# Fitting an antibody to a YCII-related protein

How can an antibody grip a surface where greasy side chains lie among acids and bases? It must cover the former without stranding the latter away from water. That is the problem at this site on a YCII-related domain-containing protein from Nocardioides.

Target: MNFLLLLGGPDHHDRWDALSKDERDQAHADFIAFEKALVERGTRLAGDAVGRPETARTIHTDGTVTEGPFAESVEQLGGFILIDVPTIDDATELADLLPKRFATEIRPCLEVKLS

Starting antibody Fv: VH: QVQLQESGPGLVKPSETLSLTCTVSGGSINSDGVYWGWIRQPPGKGLEWIGSIHSSGGKNYNPSLKSRVTISVDTSKNQFSLKMNSMTAADTAVYYCAREDYYLGPKNKKLPYKVFDYWGQGTLVTVSS VL: QSALTQPPSVSGAPGQRVAISCTGSSADSGYGGDVHWYQQLPRTAPKLLIYGDDNRPSGVPDRFSGSQSGTSASLVITGLQPEDEADYFCQSVDFLSSREVFGTGTKVTVL

Structure prediction before any mutation:
């Protein structure tokens, strides 16, 4: 099954930029632990880091365009990883290895048939 | 000790497919926890990572090349391979295969670092009519 | 940018100190930032020289050192020797895209 991992949190980009060297080094080790565990349980399909909220544009349902994200939340998106693992429990166990500074949402993909 | 050697054609015509093989000796391609990668270097220029394959079959590709690159493993021959479609003159480069492994820091919490520790000698591929 | 930025060249006399910078933007490194250094002697393959902040593999002389501050890293060569004349590349990985990024390369010339 495909799972979308959404990584972020409150004031995420400023908090990440403010990490000490030791905190950043630990976060890198956490990402490596995630990578090592993932290749034994499934596959990484895609992922990327995303820009700060002010770099976003939103086209609203009335057709207006504003700068900024469409979500009305203090939580900021920092990046995403798309993975293929057997179950949501596998995805949750893997996501728990990611740096504790992230809030990580685990969302199952519907894998909608297009043809 | 592990050694890597690239093999394949040195000349490819435009629009054709490059096919390179890396032969691993002094160790097994199935070694736990390592990646096997392809890196290229245009003449007089810098290094560009093409992609890597994990011993379990997991793959990562450079996003700018992903649409035309395939990396594969043949465990019976202790080899891994690169195929790159739709070659152009811009793809003229020395192509290296390399092992990517995890090294630990000696003093701190022994934190892991992912590095290319063994490289092949490289093979020049020229794309020309 | 698809590469980490390095000065194209630096030079020094034997015995001197030279430093090579390696600078990325957020688009280059993402949530990565551990910087590794490779030495490429003329017409040879690159060789791992420094990994992480300042870790030397076995066989690398202690005149080679590294440091990192923010999005910048530096390779320092003290006591410059004629055999240090080579190209030097930094490298990092972005842990979300799994993209591996090399620097533009720096040629060290020994005068």
């Amino acid at each position: 099954m495909n799972f979308l991992l959404l990584l972020g949190g409150p004031d995420h980009h400023d908090r990440w930029d403010a990490l000490s060297k030791d905190e950043r080094d630990q976060a890198h080790a956490d990402f490596i632990a995630f990578e090592k565990a993932l290749v034994e349980r499934g596959t990484r399909l895609a992922g990327d880091a995303v820009g700060r909220p002010e770099t976003a544009r939103t086209i609203h349902t009335d057709g207006t365009v504003t700068e900024g994200p469409f979500a009305e939340s203090v939580e900021q998106l920092g990046g995403f990883i798309l993975i293929d693992v057997p179950t949501i429990d596998d995805a949750t166990e893997l996501a728990d290895l990611l740096p504790k500074r992230f809030a990580t949402e685990i969302r199952p993909c519907l894998e909608v048939k297009l043809s | 000790q592990v050694q890597l050697q690239e093999s394949g054609p040195g000349l490819v015509k435009p629009s054709e497919t490059l096919s390179l093989t890396c032969t691993v000796s002094g160790g097994s391609i199935n070694s736990d926890g390592v990646y096997w990668g392809w890196i290229r270097q245009p003449p007089g220029k810098g290094l560009e990572w093409i992609g890597s394959i994990h011993s379990s079959g997991g793959k990562n590709y450079n996003p700018s090349l992903k649409s035309r690159v395939t990396i594969s493993v043949d465990t019976s021959k202790n080899q891994f391979s690169l195929k790159m479609n739709s070659m152009t003159a811009a793809d003229t480069a020395v192509y290296y295969c390399a092992r990517e492994d995890y090294y630990l820091g000696p003093k701190n919490k022994k934190l892991p670092y992912k590095v290319f520790d063994y490289w092949g000698q490289g093979t020049l591929v020229t794309v020309s009519s | 940018q698809s590469a980490l930025t390095q000065p194209p060249s630096v030079s020094g006399a034997p015995g001197q100190r030279v430093a090579i910078s390696c600078t990325g933007s957020s688009a280059d490194s993402g949530y990565g930032g551990d910087v590794h250094w490779y030495q490429q002697l003329p017409r040879t393959a690159p060789k791992l020289l420094i990994y992480g902040d300042d870790n030397r593999p076995s066989g690398v002389p202690d005149r080679f050192s590294g440091s990192q501050s923010g999005t910048s890293a530096s390779l320092v060569i003290t006591g410059l020797q004629p055999e240090d004349e080579a190209d030097y590349f930094c490298q990092s990985v972005d842990f979300l895209s799994s993209r591996e990024v090399f620097g533009t390369g720096t040629k060290v010339t020994v005068l």

All structures and binding effects here are a model's predictions, not measurements. H: and L: mark the antibody's heavy and light chains, target residues have no prefix, and numbering is sequential along each chain. Each round alters the parent sequence, the best design so far.

## Round 1

Q: Assume H:P112->L + H:K114->L + L:G30->R are introduced. Is binding predicted to drop?

A: Yes, sharply, so the parent sequence stays. In CDR-L1, L:R30 reaches H13 and D17 but approaches the positive R52. In CDR-H3, H:L112 still touches I32, while E35 loses both its salt bridge from H:K114 and its hydrogen bond from H:Y102. Those losses may outweigh the gains.

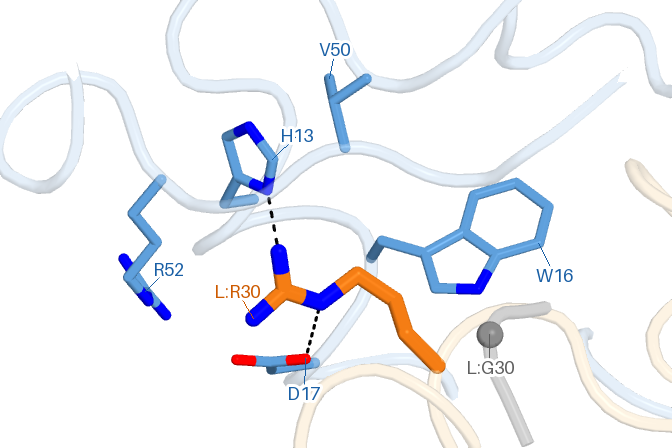
L:G30->R near H13, D17 and R52, with the old binder laid onto the new pose (old side chain gray, new orange, target blue). Dashes in these pictures mark polar contacts in a single prediction; the text counts only contacts that most of the models share.

## Round 2

Q: Would H:L111->P + H:P112->L hurt how this binder sticks?

A: No, it is predicted to help, and both substitutions are kept. Leucine and proline trade places: H:L112 covers D25, H28 and A29, while position 111 leaves D25 and only grazes the helix. H:K107 gains a salt bridge to D22, so moving the rigid proline may seat the loop better.

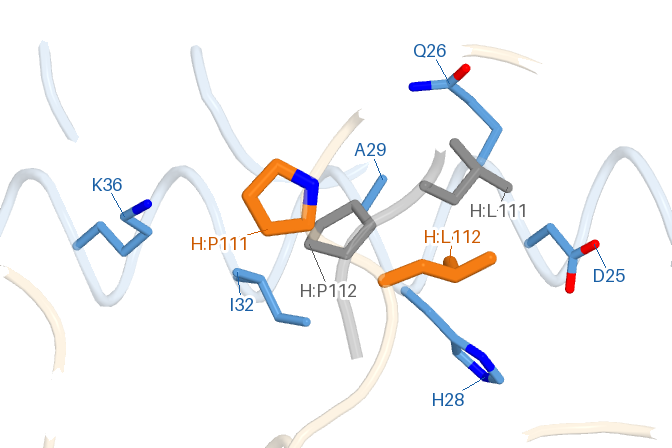
H:L111->P + H:P112->L beside D25, H28, A29 and I32.

## Round 3

Q: How does H:K114->N + L:D34->Q + L:S97->Y affect recognition?

A: Predicted recognition suffers badly, and the set is dropped. Neutral amides replace the charges that pair H:K114 with E35 and L:D34 with K21, and a bulky ring replaces the serine beside R44 and D48. The variant cannot be placed reliably, so the cause is uncertain.

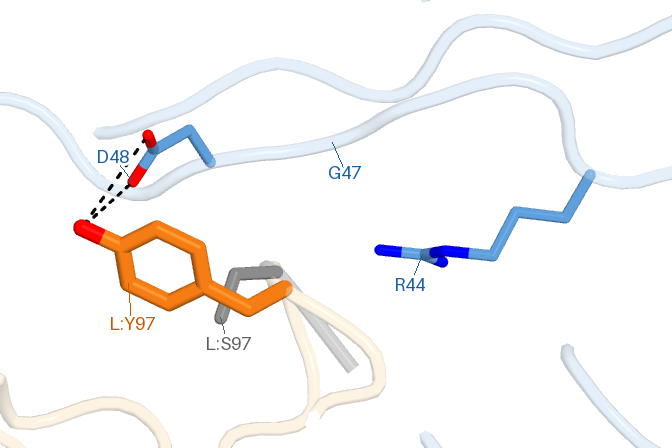
L:S97->Y with R44, G47 and D48.

## Round 4

Q: Assume L:G30->R + L:G32->Y + L:S98->G are made. Is binding expected to fall?

A: No, it is expected to rise, and all three join the parent sequence. L:R30 lies against W16 and hydrogen-bonds to H13 and the V50 backbone, reach that glycine lacks. L:Y32 keeps the backbone bond to H28, while CDR-L3, now carrying L:G98, gives up its hydrogen bonds to R44. The arginine plausibly helps, though round 1 shows it is no guarantee.

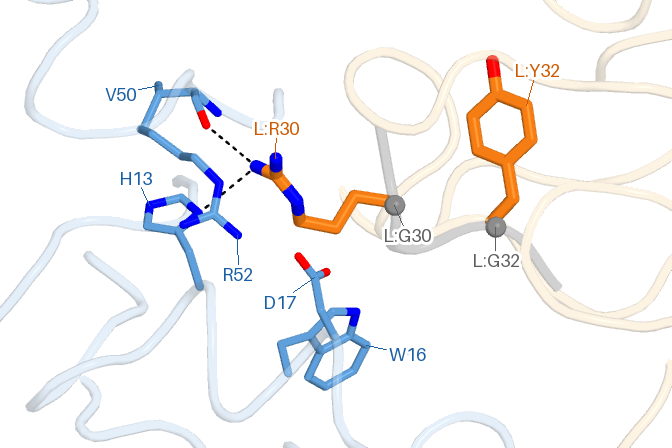
L:G30->R + L:G32->Y with H13, W16 and V50.

## Round 5

Q: Would L:D34->H + L:D94->G + L:G98->S loosen the binder's hold?

A: Yes, it is predicted to, and none is kept. The changes look helpful: acids near D25 and D48 disappear, L:H34 bonds to D25 instead of H28, and L:S98 regains R44. However, L:Y31 loses packing against H12 and G78, which may cost more.

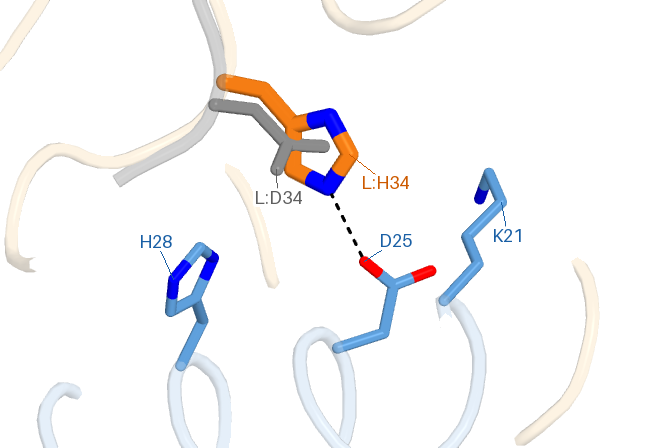
L:D34->H among K21, D25 and H28.

## Round 6

Q: What does L:Y31->R + L:S97->T + L:G98->T do to recognition?

A: Modelled recognition is far poorer, so the parent sequence stands. L:Y31 nestles among H12, W16, A49, G78 and F102, a niche that probably suits a ring better than a charge. The threonines add branching near R44. No dependable pose emerges to test either explanation.

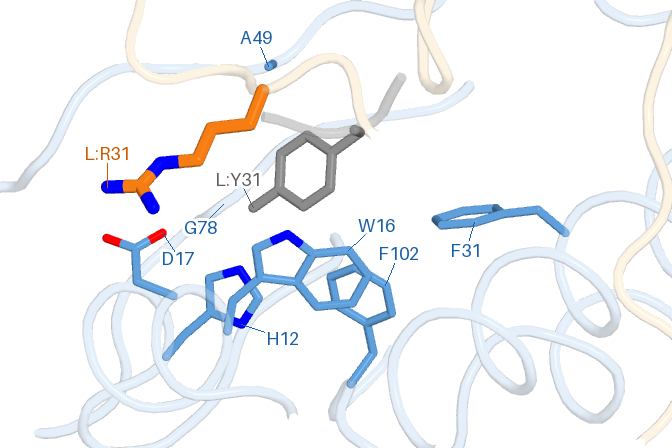
L:Y31->R, laid onto the earlier design's pose, near H12, W16 and F102.

## Round 7

Q: Suppose H:Y102->F + H:K107->E + L:F95->I are introduced. Is binding predicted to weaken?

A: Yes, greatly, and they are discarded. H:F102 lacks the hydroxyl that bonds to E35, and the charge reversal at H:107 breaks the D22 salt bridge. L:I95 still meets H28 and F31 but misses I32. Any of these losses could contribute.

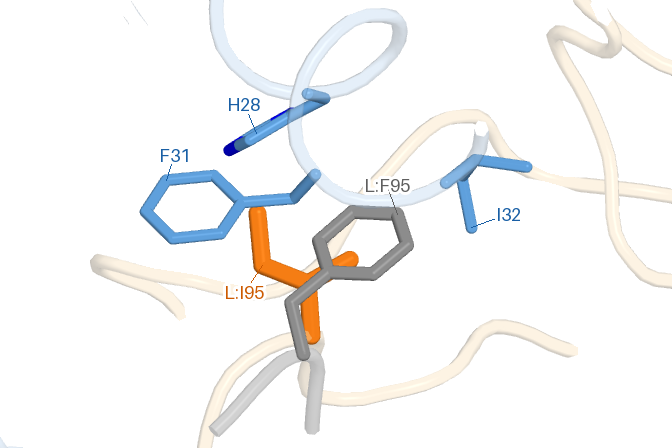
L:F95->I against H28, F31 and I32.

## Round 8

Q: Would H:H54->Y + H:K114->L + L:L96->F hurt binding?

A: No real effect is predicted, and the parent sequence is unchanged. In CDR-H2, H:Y54 touches E40 as well as V39. L:F96 keeps leucine's contacts and extends to L7, F80 and F102. This extra packing may offset the E35 salt bridge lost with H:K114.

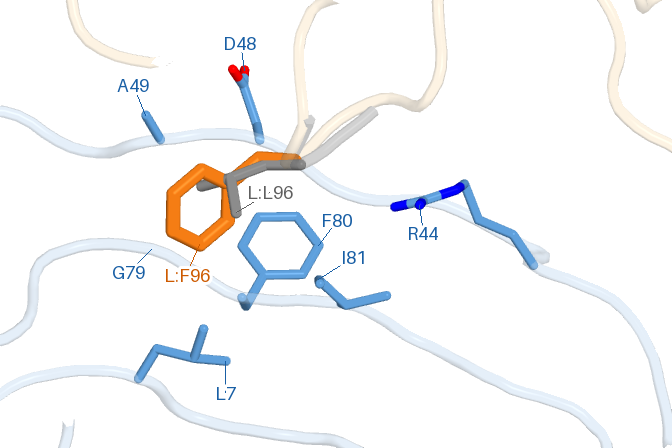
L:L96->F with L7, A49, F80 and I81.

## Round 9

Q: Can you explain the effect of H:Y102->F + H:K114->L + L:Y32->I on recognition?

A: Recognition is predicted to suffer, so nothing carries forward. L:I32 preserves the backbone bond to H28, but the heavy-chain substitutions remove both the hydroxyl and the charge that engage E35. A carboxylate left against a nonpolar ring is probably unfavorable.

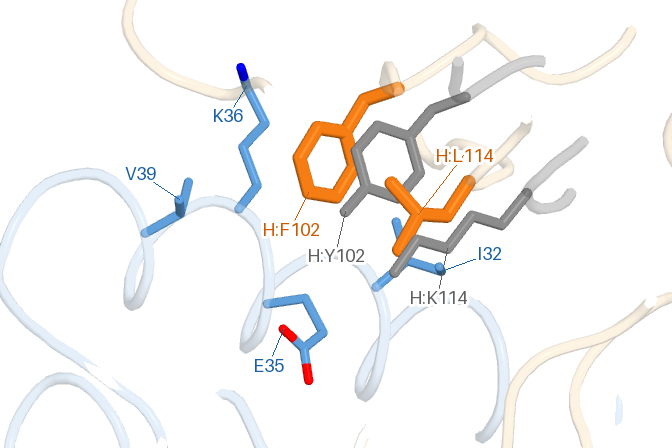
H:Y102->F + H:K114->L near I32, E35 and K36.

## Round 10

Q: Assume H:G58->P + L:Y31->A + L:D53->N are made. Does computed binding drop?

A: Yes, and the parent sequence remains. H:P58 settles against V39, but little L:A31 touches only F31, abandoning tyrosine's niche and its bond to H12. In CDR-L2, neutral L:N53 loses the K21 salt bridge. The gain seems too small to cover both losses.

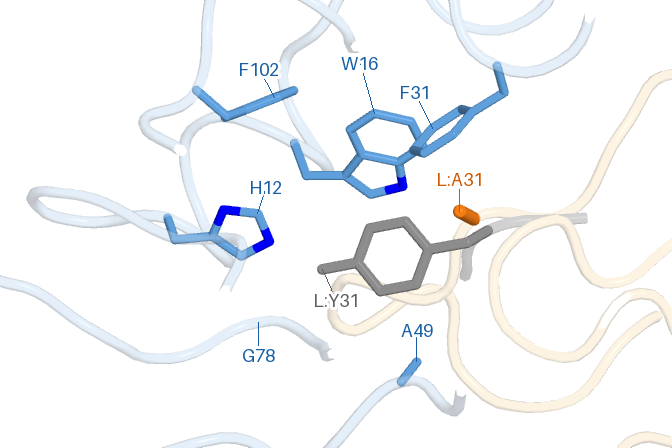
L:Y31->A with H12, W16, F31 and A49.

## Round 11

Q: Would L:G33->I + L:D34->L + L:F95->M harm the binder's grip?

A: Yes, a large loss is predicted, and the set is rejected. L:I33 finds no lasting partner, L:L34 trades a hydrogen bond to H28 for packing, and L:M95 loses I32. L:Y31 also parts from H12, suggesting that the added bulk disturbs CDR-L1.

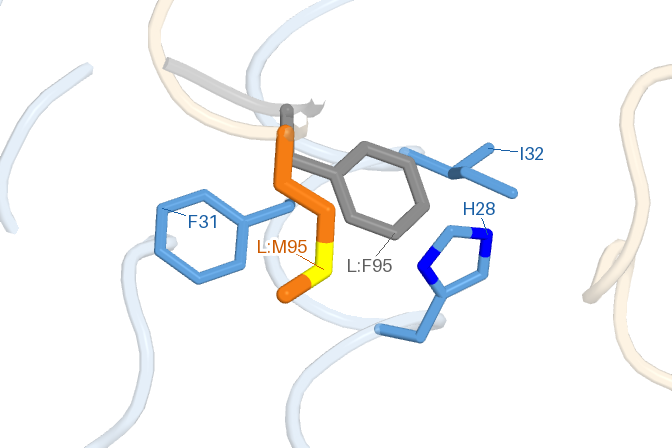
L:F95->M beside H28, F31 and I32.

## Round 12

Q: How does recognition respond to H:Y102->N + L:R30->T + L:S97->L?

A: It is predicted to fall steeply, leaving the parent sequence in place. Short H:N102 merely brushes K36, losing I32 and E35. L:T30 keeps W16 but not H13 or V50, and L:L97 stays at the margin. The antibody shifts and the H:K114 salt bridge breaks, perhaps because two anchors shrink together.

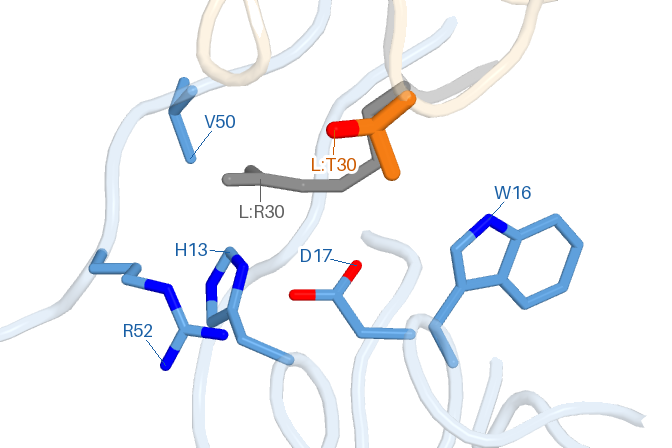
L:R30->T with H13, W16 and V50.

## Round 13

Q: Suppose H:Y35->M + L:D53->K + L:F95->K are introduced. Is binding expected to decline?

A: Yes, severely, and none is retained. H:Y35 in CDR-H1 gives up the ring that rests on V39. One lysine replaces the acid paired with K21, inviting repulsion, and another puts charge where phenylalanine meets greasy F31 and I32. With no trustworthy pose, these are only inferences.

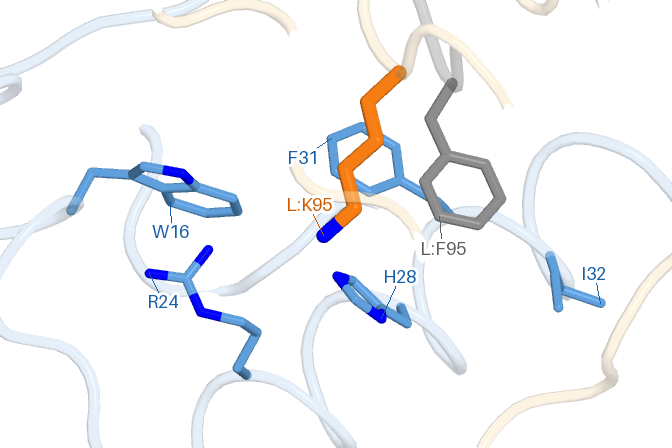
L:F95->K, laid onto the earlier design's pose, near H28, F31 and I32.

## Round 14

Q: Would H:H54->Y + L:Y32->F + L:L96->F hurt how the binder sticks?

A: No, modelled binding improves, making this the parent sequence. H:Y54 stays on V39, and L:F32 keeps the backbone bond to H28. The larger L:F96 adds L7, F80 and a backbone bond to R44. Round 8 shares two of these substitutions, so the difference presumably lies in keeping H:K114, introducing L:F32, or both.

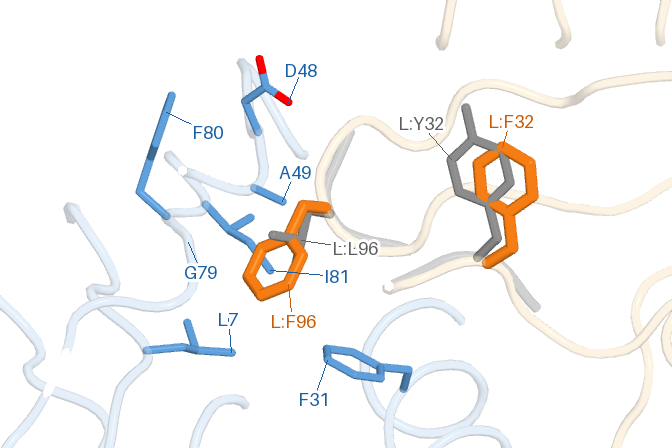
L:L96->F + L:Y32->F with L7, F31, F80 and I81.

## Round 15

Q: What is the effect of L:F96->L + L:S97->K on recognition?

A: Predicted recognition looks essentially the same, so the parent sequence holds. L:L96 withdraws from L7, G79 and F80, while L:K97 turns serine's glancing contact with D48 into a salt bridge. The two effects may cancel.

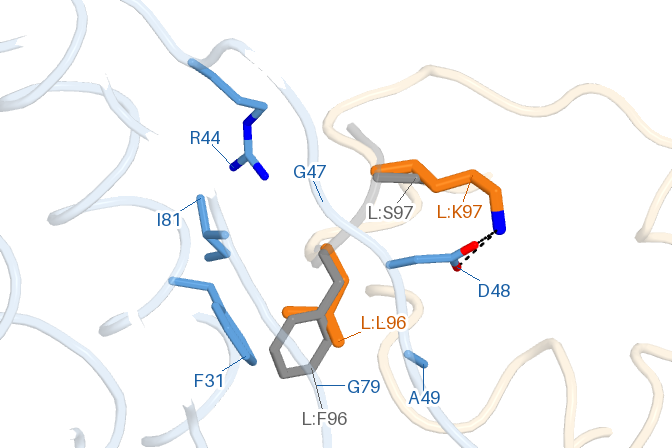
L:F96->L + L:S97->K near F31, D48 and I81.

## What the predictions favor

The best design comes from round 14 and is predicted to bind far better than the start.

Final sequence: VH: QVQLQESGPGLVKPSETLSLTCTVSGGSINSDGVYWGWIRQPPGKGLEWIGSIYSSGGKNYNPSLKSRVTISVDTSKNQFSLKMNSMTAADTAVYYCAREDYYLGPKNKKPLYKVFDYWGQGTLVTVSS VL: QSALTQPPSVSGAPGQRVAISCTGSSADSRYFGDVHWYQQLPRTAPKLLIYGDDNRPSGVPDRFSGSQSGTSASLVITGLQPEDEADYFCQSVDFFSGREVFGTGTKVTVL

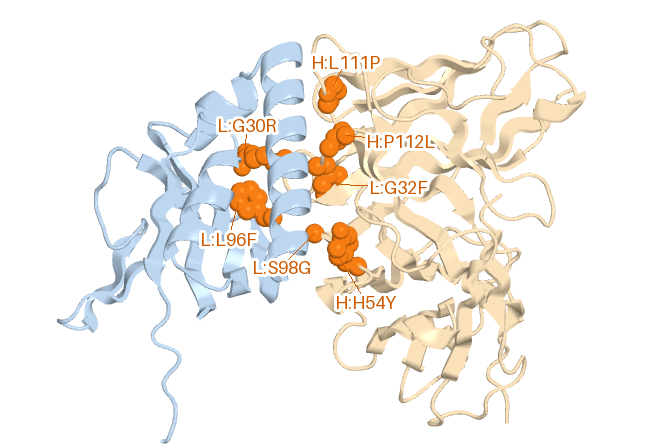
The final complex, target pale blue and binder pale orange, with side chains that differ from the start as orange spheres.

It carries H:H54->Y + H:L111->P + H:P112->L + L:G30->R + L:G32->F + L:L96->F + L:S98->G. Substitutions always come in groups, so individual roles are inferred.

The predictions favor an aromatic light-chain core: L:Y31 against H12 and W16, L:F95 across H28, F31 and I32, and a large hydrophobic residue at L:96 against F31 and I81. Phenylalanine reaches furthest there, though leucine paired with L:K97 does about as well.

Around that core, they favor matched polar partners: L:R30 for H13 and D17, L:D34 for H28, L:D53 for K21, and H:Y102 with H:K114 for E35. L:32 bonds through its backbone, and the R44 bond from L:S98 appears dispensable.

They disfavor sets that replace the rings at L:31 or L:95, crowd L:33 and L:34 with hydrophobic bulk, or strip E35 of both polar partners.